The binder covers a patch of a LytTR family DNA-binding domain-containing protein from Enterococcus durans, where strands and short helices present hydrophobic side chains bordered by charged and polar ones. The binder is a 66-residue miniprotein that lays two helices across this surface.

Target sequence: MPISKILFFESSHKSHRVEVHLKNRQFEIYGKLSDVVKMHPTFITSHKSFVVNIKNVRSVNTKERIVTFVNGETCYISHRFQKNLLSQLDSHH

Starting binder sequence: MSIEETVELSAEILAEQIDDALEDIRKENGGEILIEDLEEIVKSAINFLEIFGAIMEDAAEEEEEQ

Predicted starting complex, target first:
């Protein structure tokens, strides 16, 4: 599948699990966000619980701290990661 | 990142996933690994390969353009 099918990764409530969100489905893997973020340069941490694929980010609302993806799904951005995420989005546009 | 580096990193991540899964199962089951646990590990590895395949397609396209 193309890399652009991957929207974001979310830490699970279960230990050592990551939810992988695609455009039309999701699945789970064992693992952690710190490993997933290394696999591709467009994978950027937005929150302690989220790694986003910036190819699929439609918008970032810094006031509400929400990242919106091309399919309308959302995840959160934390204050700690906001500056880097916005910088990476600008670099890829 | 080169194709060789991507394969090595992905193999290391997969090995860590399997180790983490075994650790969790041992904590829950008192050290016993059941057939259902093995099936879950395999399912997770198959799911990981979809991500790896997407990254490898992207890396291969970059090398062909050179």

All structures and binding outcomes here are computed predictions, not measurements. Each candidate is made by mutating the best design so far, initially the starting binder, and is compared with it.

What does S10E, in the binder's first helix, do? It is predicted to diminish binding. Serine and glutamate alike only graze the target's Met39, so the new charge finds no partner. The binder's Glu50 gains packing against the target's Met1, but the first helix loses its contacts with the target's Lys38 and Asp35 and its salt bridge to Lys32. The cost may lie in this loosening of the helix.

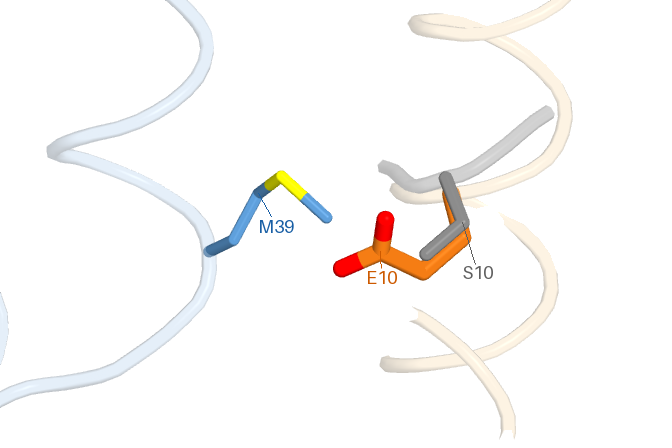
S10E is shown beside the target's Met39, with the old side chain gray, the new one orange and target residues blue, as in all the close-ups. In every panel, a dashed line is a polar contact in that particular model; the text goes by what most predictions agree on, which may be fewer bonds.

How does a candidate with L9Q, S10M and A54D fare? The three mutations are predicted to diminish binding sharply, and no reliable complex emerges. In the starting design, the binder's Leu9 rests on the target's Lys38, Ser10 skims Met39, and Ala54 fits against Met1 and Ile3. Putting aspartate against those last two hydrophobic residues is plausibly costly, though its share cannot be separated from the others.

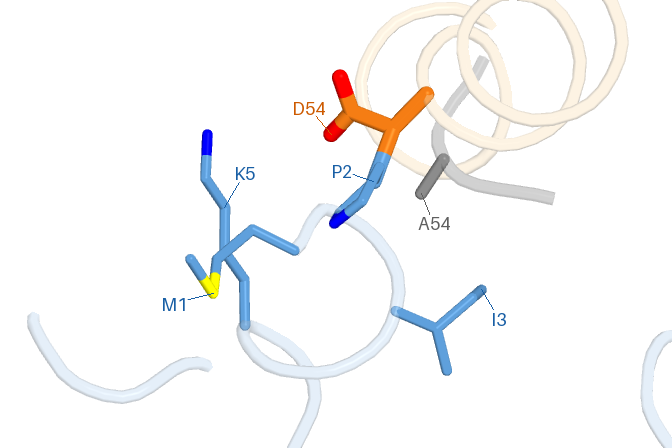
A54D is shown with the target's Met1, Pro2, Ile3 and Lys5.

What happens with E16D, Q17D and E50K? A large drop in binding is predicted, with the binder's placement left uncertain. The binder's Glu16 and Glu50 originally form salt bridges with the target's Lys32 and Arg25, while its Gln17 hydrogen-bonds to the backbone of the target's Tyr30. The aspartates have a shorter reach, and lysine would bring a positive charge toward Arg25, so several polar contacts may suffer together.

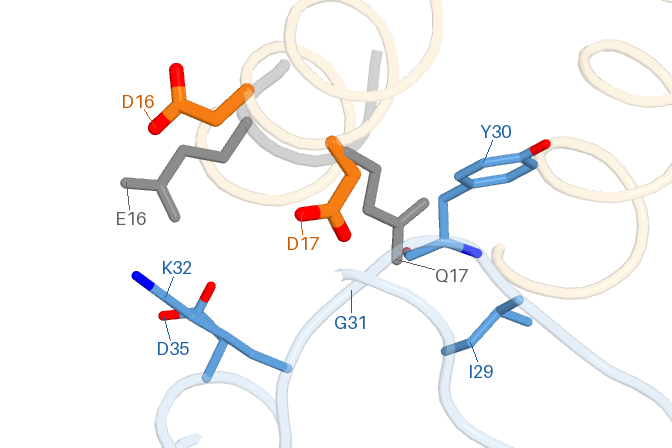
Q17D and E16D appear with the target's Ile29, Tyr30, Gly31, Lys32 and Asp35.

What is the effect of I51E, E57K and D58E, all in the second helix? This candidate is predicted to diminish binding severely and has no dependable docked structure. The binder's Ile51 normally nestles among the target's Ile6, Val20, Phe27 and Met39, where burying a glutamate would probably be expensive. The other mutations may also disturb hydrogen bonds, from the binder's Glu57 to the backbone of the target's Met1 and from Asp58 to the target's His40.

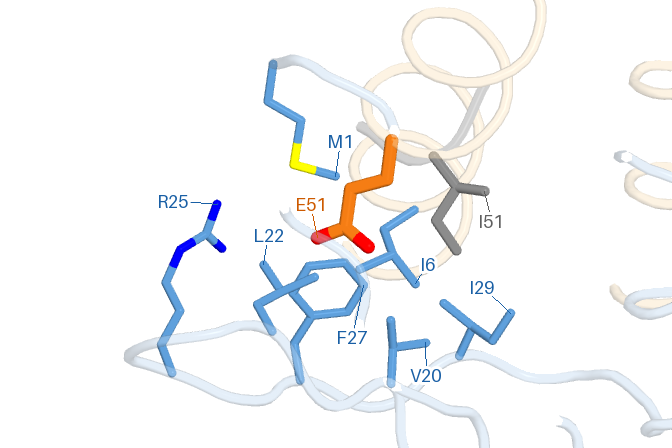
I51E, overlaid on the earlier design's pose, is shown with the target's Met1, Ile6, Val20, Leu22, Arg25, Phe27 and Ile29.

How do I41T, N47R and D58E compare? Predicted binding falls steeply, and the new contacts cannot be read with confidence. The binder's Ile41 only brushes the target's Tyr30, but Asn47 lies against the target's Phe27 and hydrogen-bonds to the backbone of Glu28. A long arginine may not reproduce that close fit to the strand, and glutamate at binder position 58 may overshoot the target's His40.

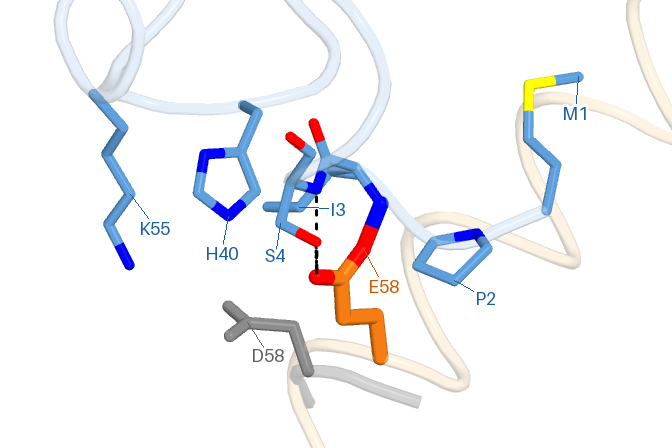
D58E is drawn with the target's Met1, Pro2, Ile3, Ser4, His40 and Lys55.

What follows from L9R, S10D and E50K? Together they are predicted to diminish binding greatly, leaving no trustworthy model of the complex. Arginine replaces the binder leucine lying on the target's Lys38, and lysine replaces the glutamate paired with the target's Arg25. Repulsion at both sites is a reasonable inference, and the acid at binder position 10 has no evident partner near the target's Met39.

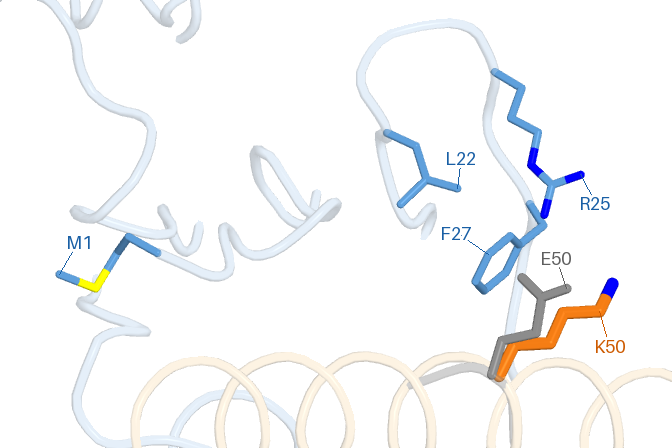
E50K is shown with the target's Met1, Leu22, Arg25 and Phe27.

Where do I41L, A54R and D58N leave the design? Binding is predicted to be much diminished, with no settled arrangement of the two proteins. I41L is a conservative change at the edge of the interface. A54R, however, puts a long, charged side chain where alanine meets the target's Met1 and Ile3, and D58N removes the charge from the partner of the target's His40. Either could be responsible.

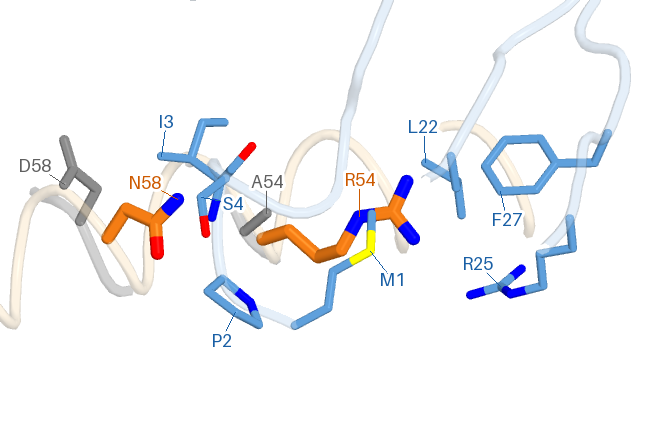
A54R and D58N, laid onto the earlier design's pose, appear with the target's Met1, Pro2, Ile3, Ser4, Arg25, Phe27 and Leu22.

What about A21K, A54F and D58N? These are predicted to diminish binding heavily, and the binder cannot be placed reliably. The binder's Ala21 sits against the target's Tyr30, and Ala54 against Met1 and Ile3. Alanine lets a helix approach closely, so larger residues may crowd these sites even when hydrophobic. D58N, at the hydrogen bond to the target's His40, again complicates the reading.

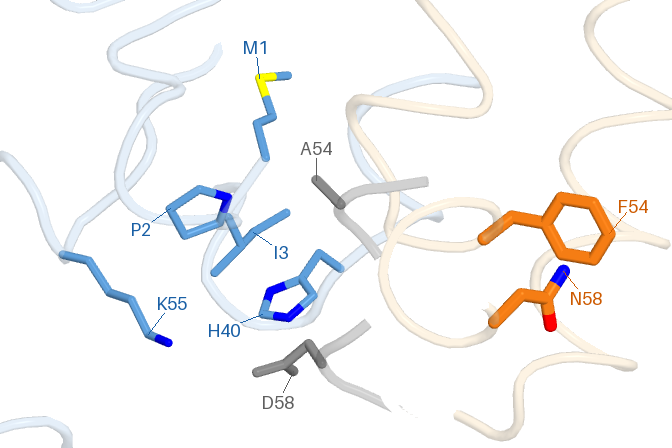
D58N and A54F, laid onto the earlier design's pose, appear with the target's Met1, Pro2, Ile3, His40 and Lys55.

What does F52L do by itself in the second helix? It is predicted to boost binding, and this candidate becomes the best design so far. Neither phenylalanine nor leucine makes a lasting contact with the target in this comparison, and the binder's neighboring Ile51 loses its packing against the target's Met39. The contacts do not explain the gain, which might come from packing within the binder.

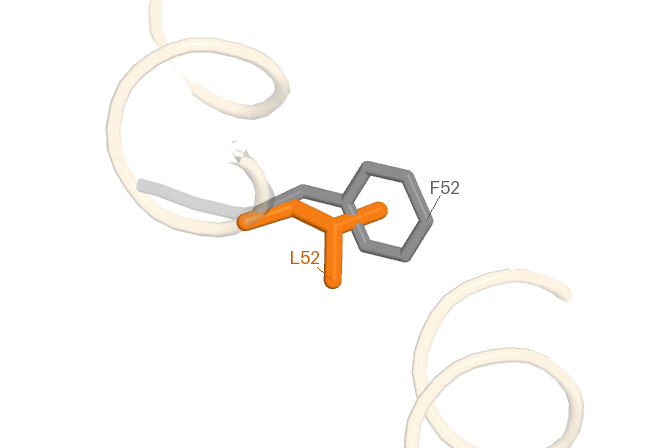
F52L is shown alone, as no target residue is close enough to be drawn.

With Leu52 in place, how do E16K, D20I and I55V fare? The set is predicted to boost binding and is carried forward. The binder's Glu16 paired with the target's Lys32 but lay near the like-charged Asp35. Lysine instead forms a salt bridge with Asp35, although it is near the target's Lys38. The binder's Ile20 offers a nonpolar surface to the target's His16 where aspartate lay before, and Val55 retains the packing on the target's Met39 and His40. The binder's Ile51 also regains Met39, and Asp58 now packs against His40. No mutation can be credited individually.

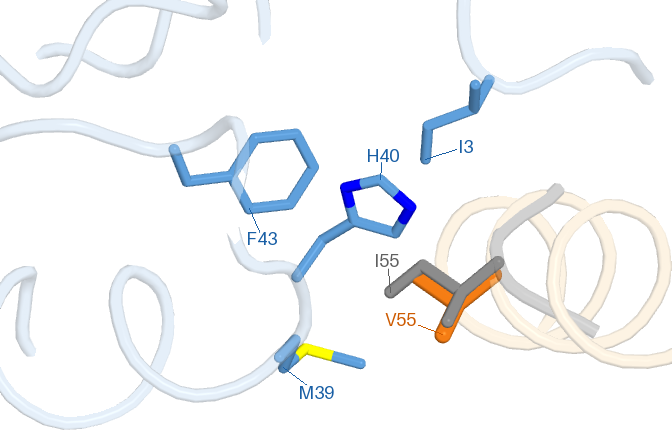
I55V is shown with the target's Ile3, Met39, His40 and Phe43.

What comes of adding Q17S, V42I and N47Y? A major loss of binding is predicted, without a credible bound structure. The binder's Val42 has no stable target contact, whereas Gln17 and Asn47 hydrogen-bond to the target's backbone at Tyr30 and Glu28. A bulky tyrosine may fit poorly where asparagine lies against the target's Phe27, but this candidate alone cannot assign the blame.

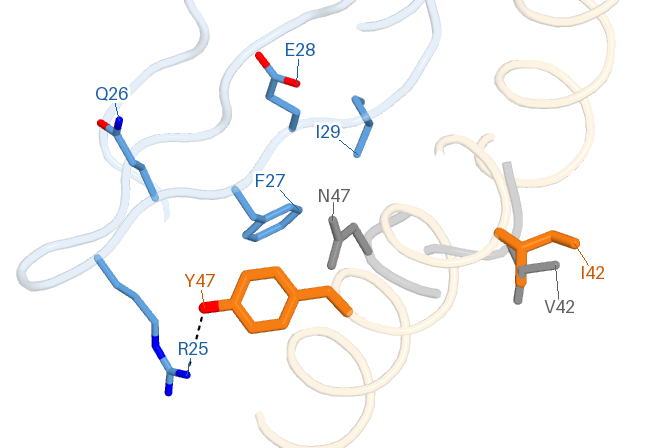
N47Y and V42I are shown with the target's Arg25, Gln26, Phe27, Glu28 and Ile29.

How does the design respond to L9A, A54V and V55W? Its predicted binding is strongly diminished, and its position on the target becomes unclear. Alanine trims away a binder leucine that now touches the target's Lys38 and Met39. The other mutations add bulk, at binder position 54 against the target's Met1 and Ile3, and at 55 against Met39 and His40. The second helix may lack room for it.

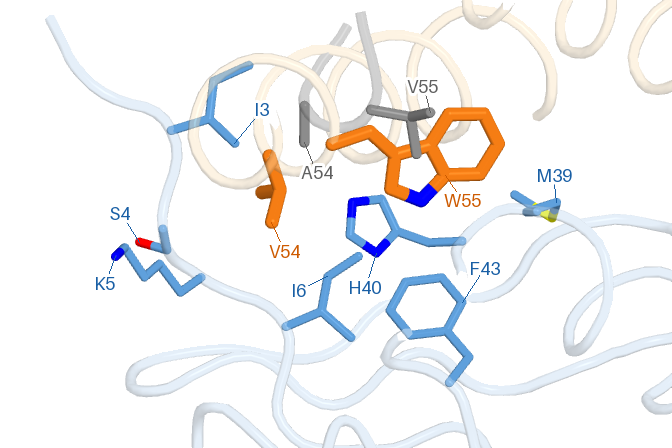
A54V and V55W appear with the target's Ile3, Ser4, Lys5, Ile6, Met39, His40 and Phe43.

What do M1S, E40R and N47S bring? They are predicted to diminish binding. The binder's Ser47 still touches the target's Phe27 but lacks asparagine's hydrogen bond to the Glu28 backbone. The binder's Arg40 gains a hydrogen bond to the target's Tyr30 while approaching the like-charged Arg17, and M1S gives up only glancing contacts. Elsewhere, packing is lost on the target's His16 and Ile29 and gained on Lys32. The missing backbone bond and the repulsion are both plausible causes.

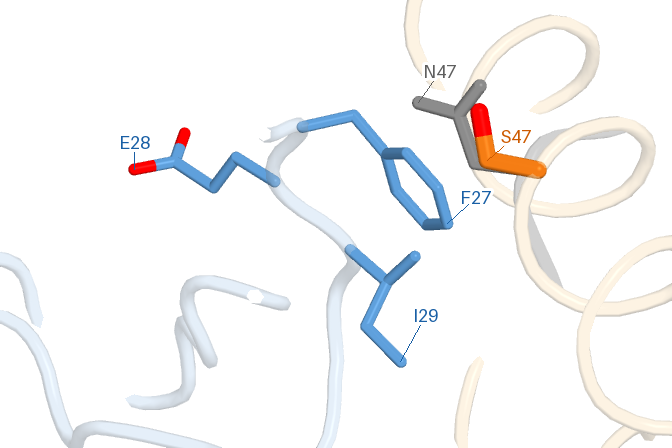
N47S is shown with the target's Phe27, Glu28 and Ile29.

What is the result of L9Y, A21V and E57A? This combination is predicted to diminish binding drastically, and no convincing complex is modelled. Tyrosine enlarges the side chain facing the target's Lys38 and Met39. Valine, branched and less suited to a helix than alanine, may crowd the target's Tyr30. At binder position 57, alanine cannot supply the side-chain hydrogen bond to the backbone of the target's Met1.

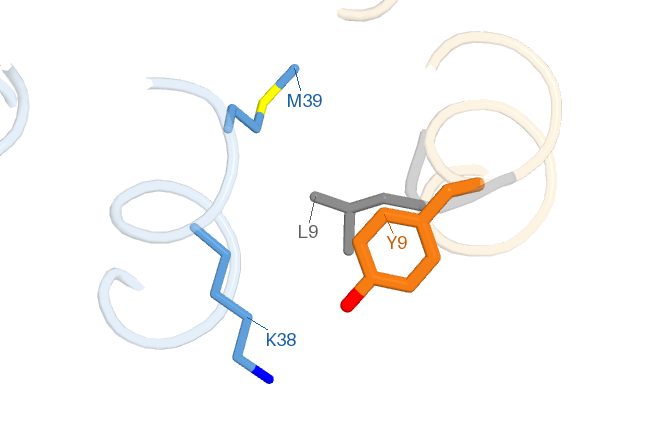
L9Y, overlaid on the earlier design's pose, is shown with the target's Lys38 and Met39.

How do L9H, K16R and L52E perform? Binding is predicted to fall by a wide margin. The binder's His9 does not keep leucine's hold on the target's Lys38 and Met39, and Arg16 merely grazes the target's Asp35, losing the salt bridge. The binder's Glu52 brings a charge against the hydrophobic Met39. Although its Ile51 gains the target's Ile29, its Ile13 leaves Asp35 and Met39, and Glu50 leaves Phe27. Much of the first helix's grip appears to slip.

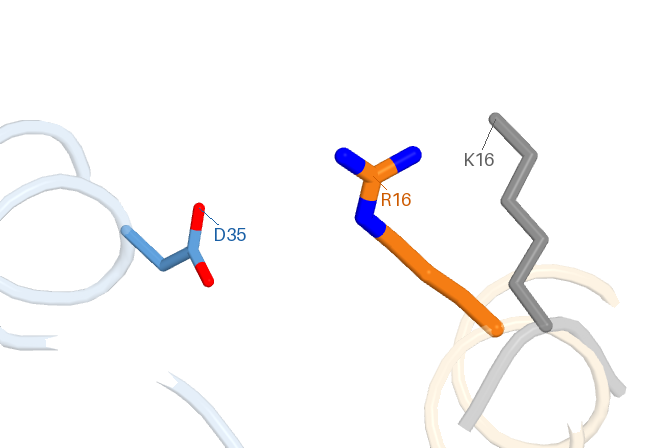
K16R is shown with the target's Asp35, the old binder being laid onto the new pose.

What happens with I13L, Q17S and D24H, all in the first helix? They are predicted to boost binding, giving a new best design so far. The binder's Leu13 keeps the packing on the target's Asp35 and Met39, and Ser17 keeps the hydrogen bond to the Tyr30 backbone while giving up packing on that residue. The binder's His24 trades aspartate's hydrogen bond to the target's His16 for one to Arg17, and packs on both His16 and Tyr30.

The binder's Ile20 also reaches Tyr30, and its Glu40 gains a hydrogen bond to Tyr30 and a salt bridge with Arg17. This network may outweigh the packing lost between the binder's Glu50 and Ile51 and the target's Phe27 and Met39, respectively. Q17S is evidently tolerated here, which points toward N47Y or V42I as the earlier problem.

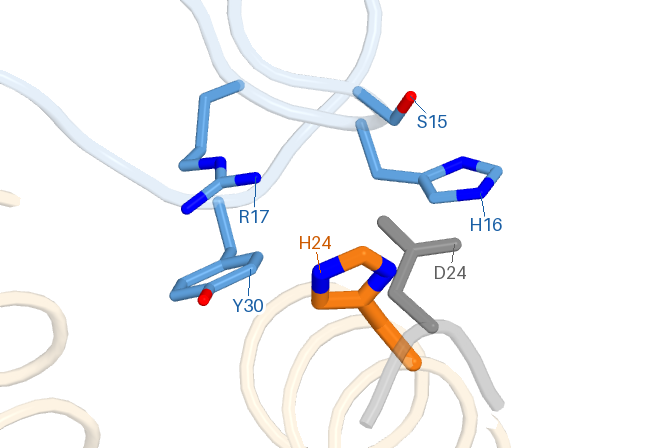
D24H is shown with the target's Ser15, His16, Arg17 and Tyr30.

What do E4K, E36S and F48L change? They are predicted to leave binding about the same and are not carried forward. Binder positions 4 and 36 stay clear of the target, and Leu48 keeps phenylalanine's contact with the target's Ile29 but not Met39. Packing on the target's Asp35 is lost, while the binder's Leu9 and Glu50 gain Met39 and Phe27, so the shifts may balance.

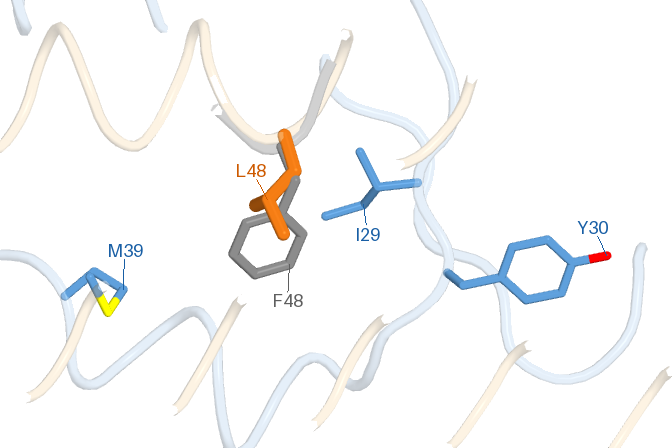
F48L is shown with the target's Ile29, Tyr30 and Met39.

The best design overall carries I13L, E16K, Q17S, D20I, D24H, F52L and I55V. It has a confidently modelled interface and is predicted to bind far better than the starting design.

Final binder sequence: MSIEETVELSAELLAKSIDIALEHIRKENGGEILIEDLEEIVKSAINFLEILGAVMEDAAEEEEEQ

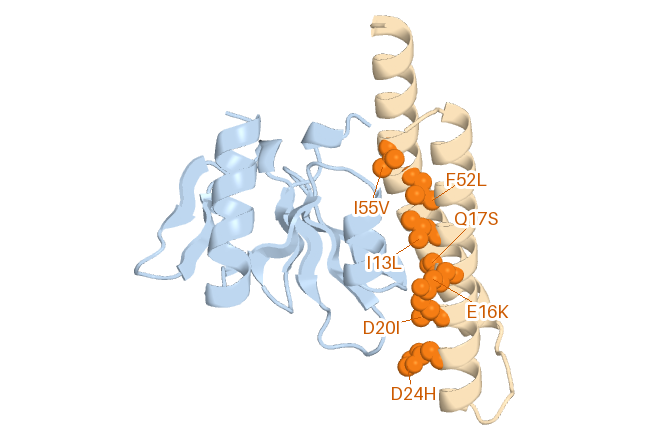
The whole final complex is shown with the target pale blue, the binder pale orange and the side chains that differ from the start as orange spheres.

For this target, the predictions favor a hydrophobic center. The binder's Ile51 fills the patch formed by the target's Phe9, Val20, Phe27 and Ile29, while its Leu13, Phe48, Leu52 and Val55 surround the target's Met39. Leucine also appears acceptable at binder position 48. Alanine suits the close approaches at binder positions 21 and 54.

Along the target's strand, the predictions favor compact polar residues, with the binder's Ser17 and Ser44 bonding to the Tyr30 backbone and Asn47 to the Glu28 backbone. The binder's Ile20 and His24 add packing on the target's His16 and Tyr30. At the rim, the favored pairings are the binder's Lys16 with the target's Asp35, Glu40 with Arg17, Glu50 with Arg25 and Asp58 with His40.

The predictions argue against charges in the hydrophobic center, extra bulk at binder positions 21, 54 and 55, positive residues at 40 and 50, acids at 10, and replacement of the binder's Leu9, Asn47 or Asp58. Apart from S10E, these warnings come from mutations tested in groups, so each remains an inference.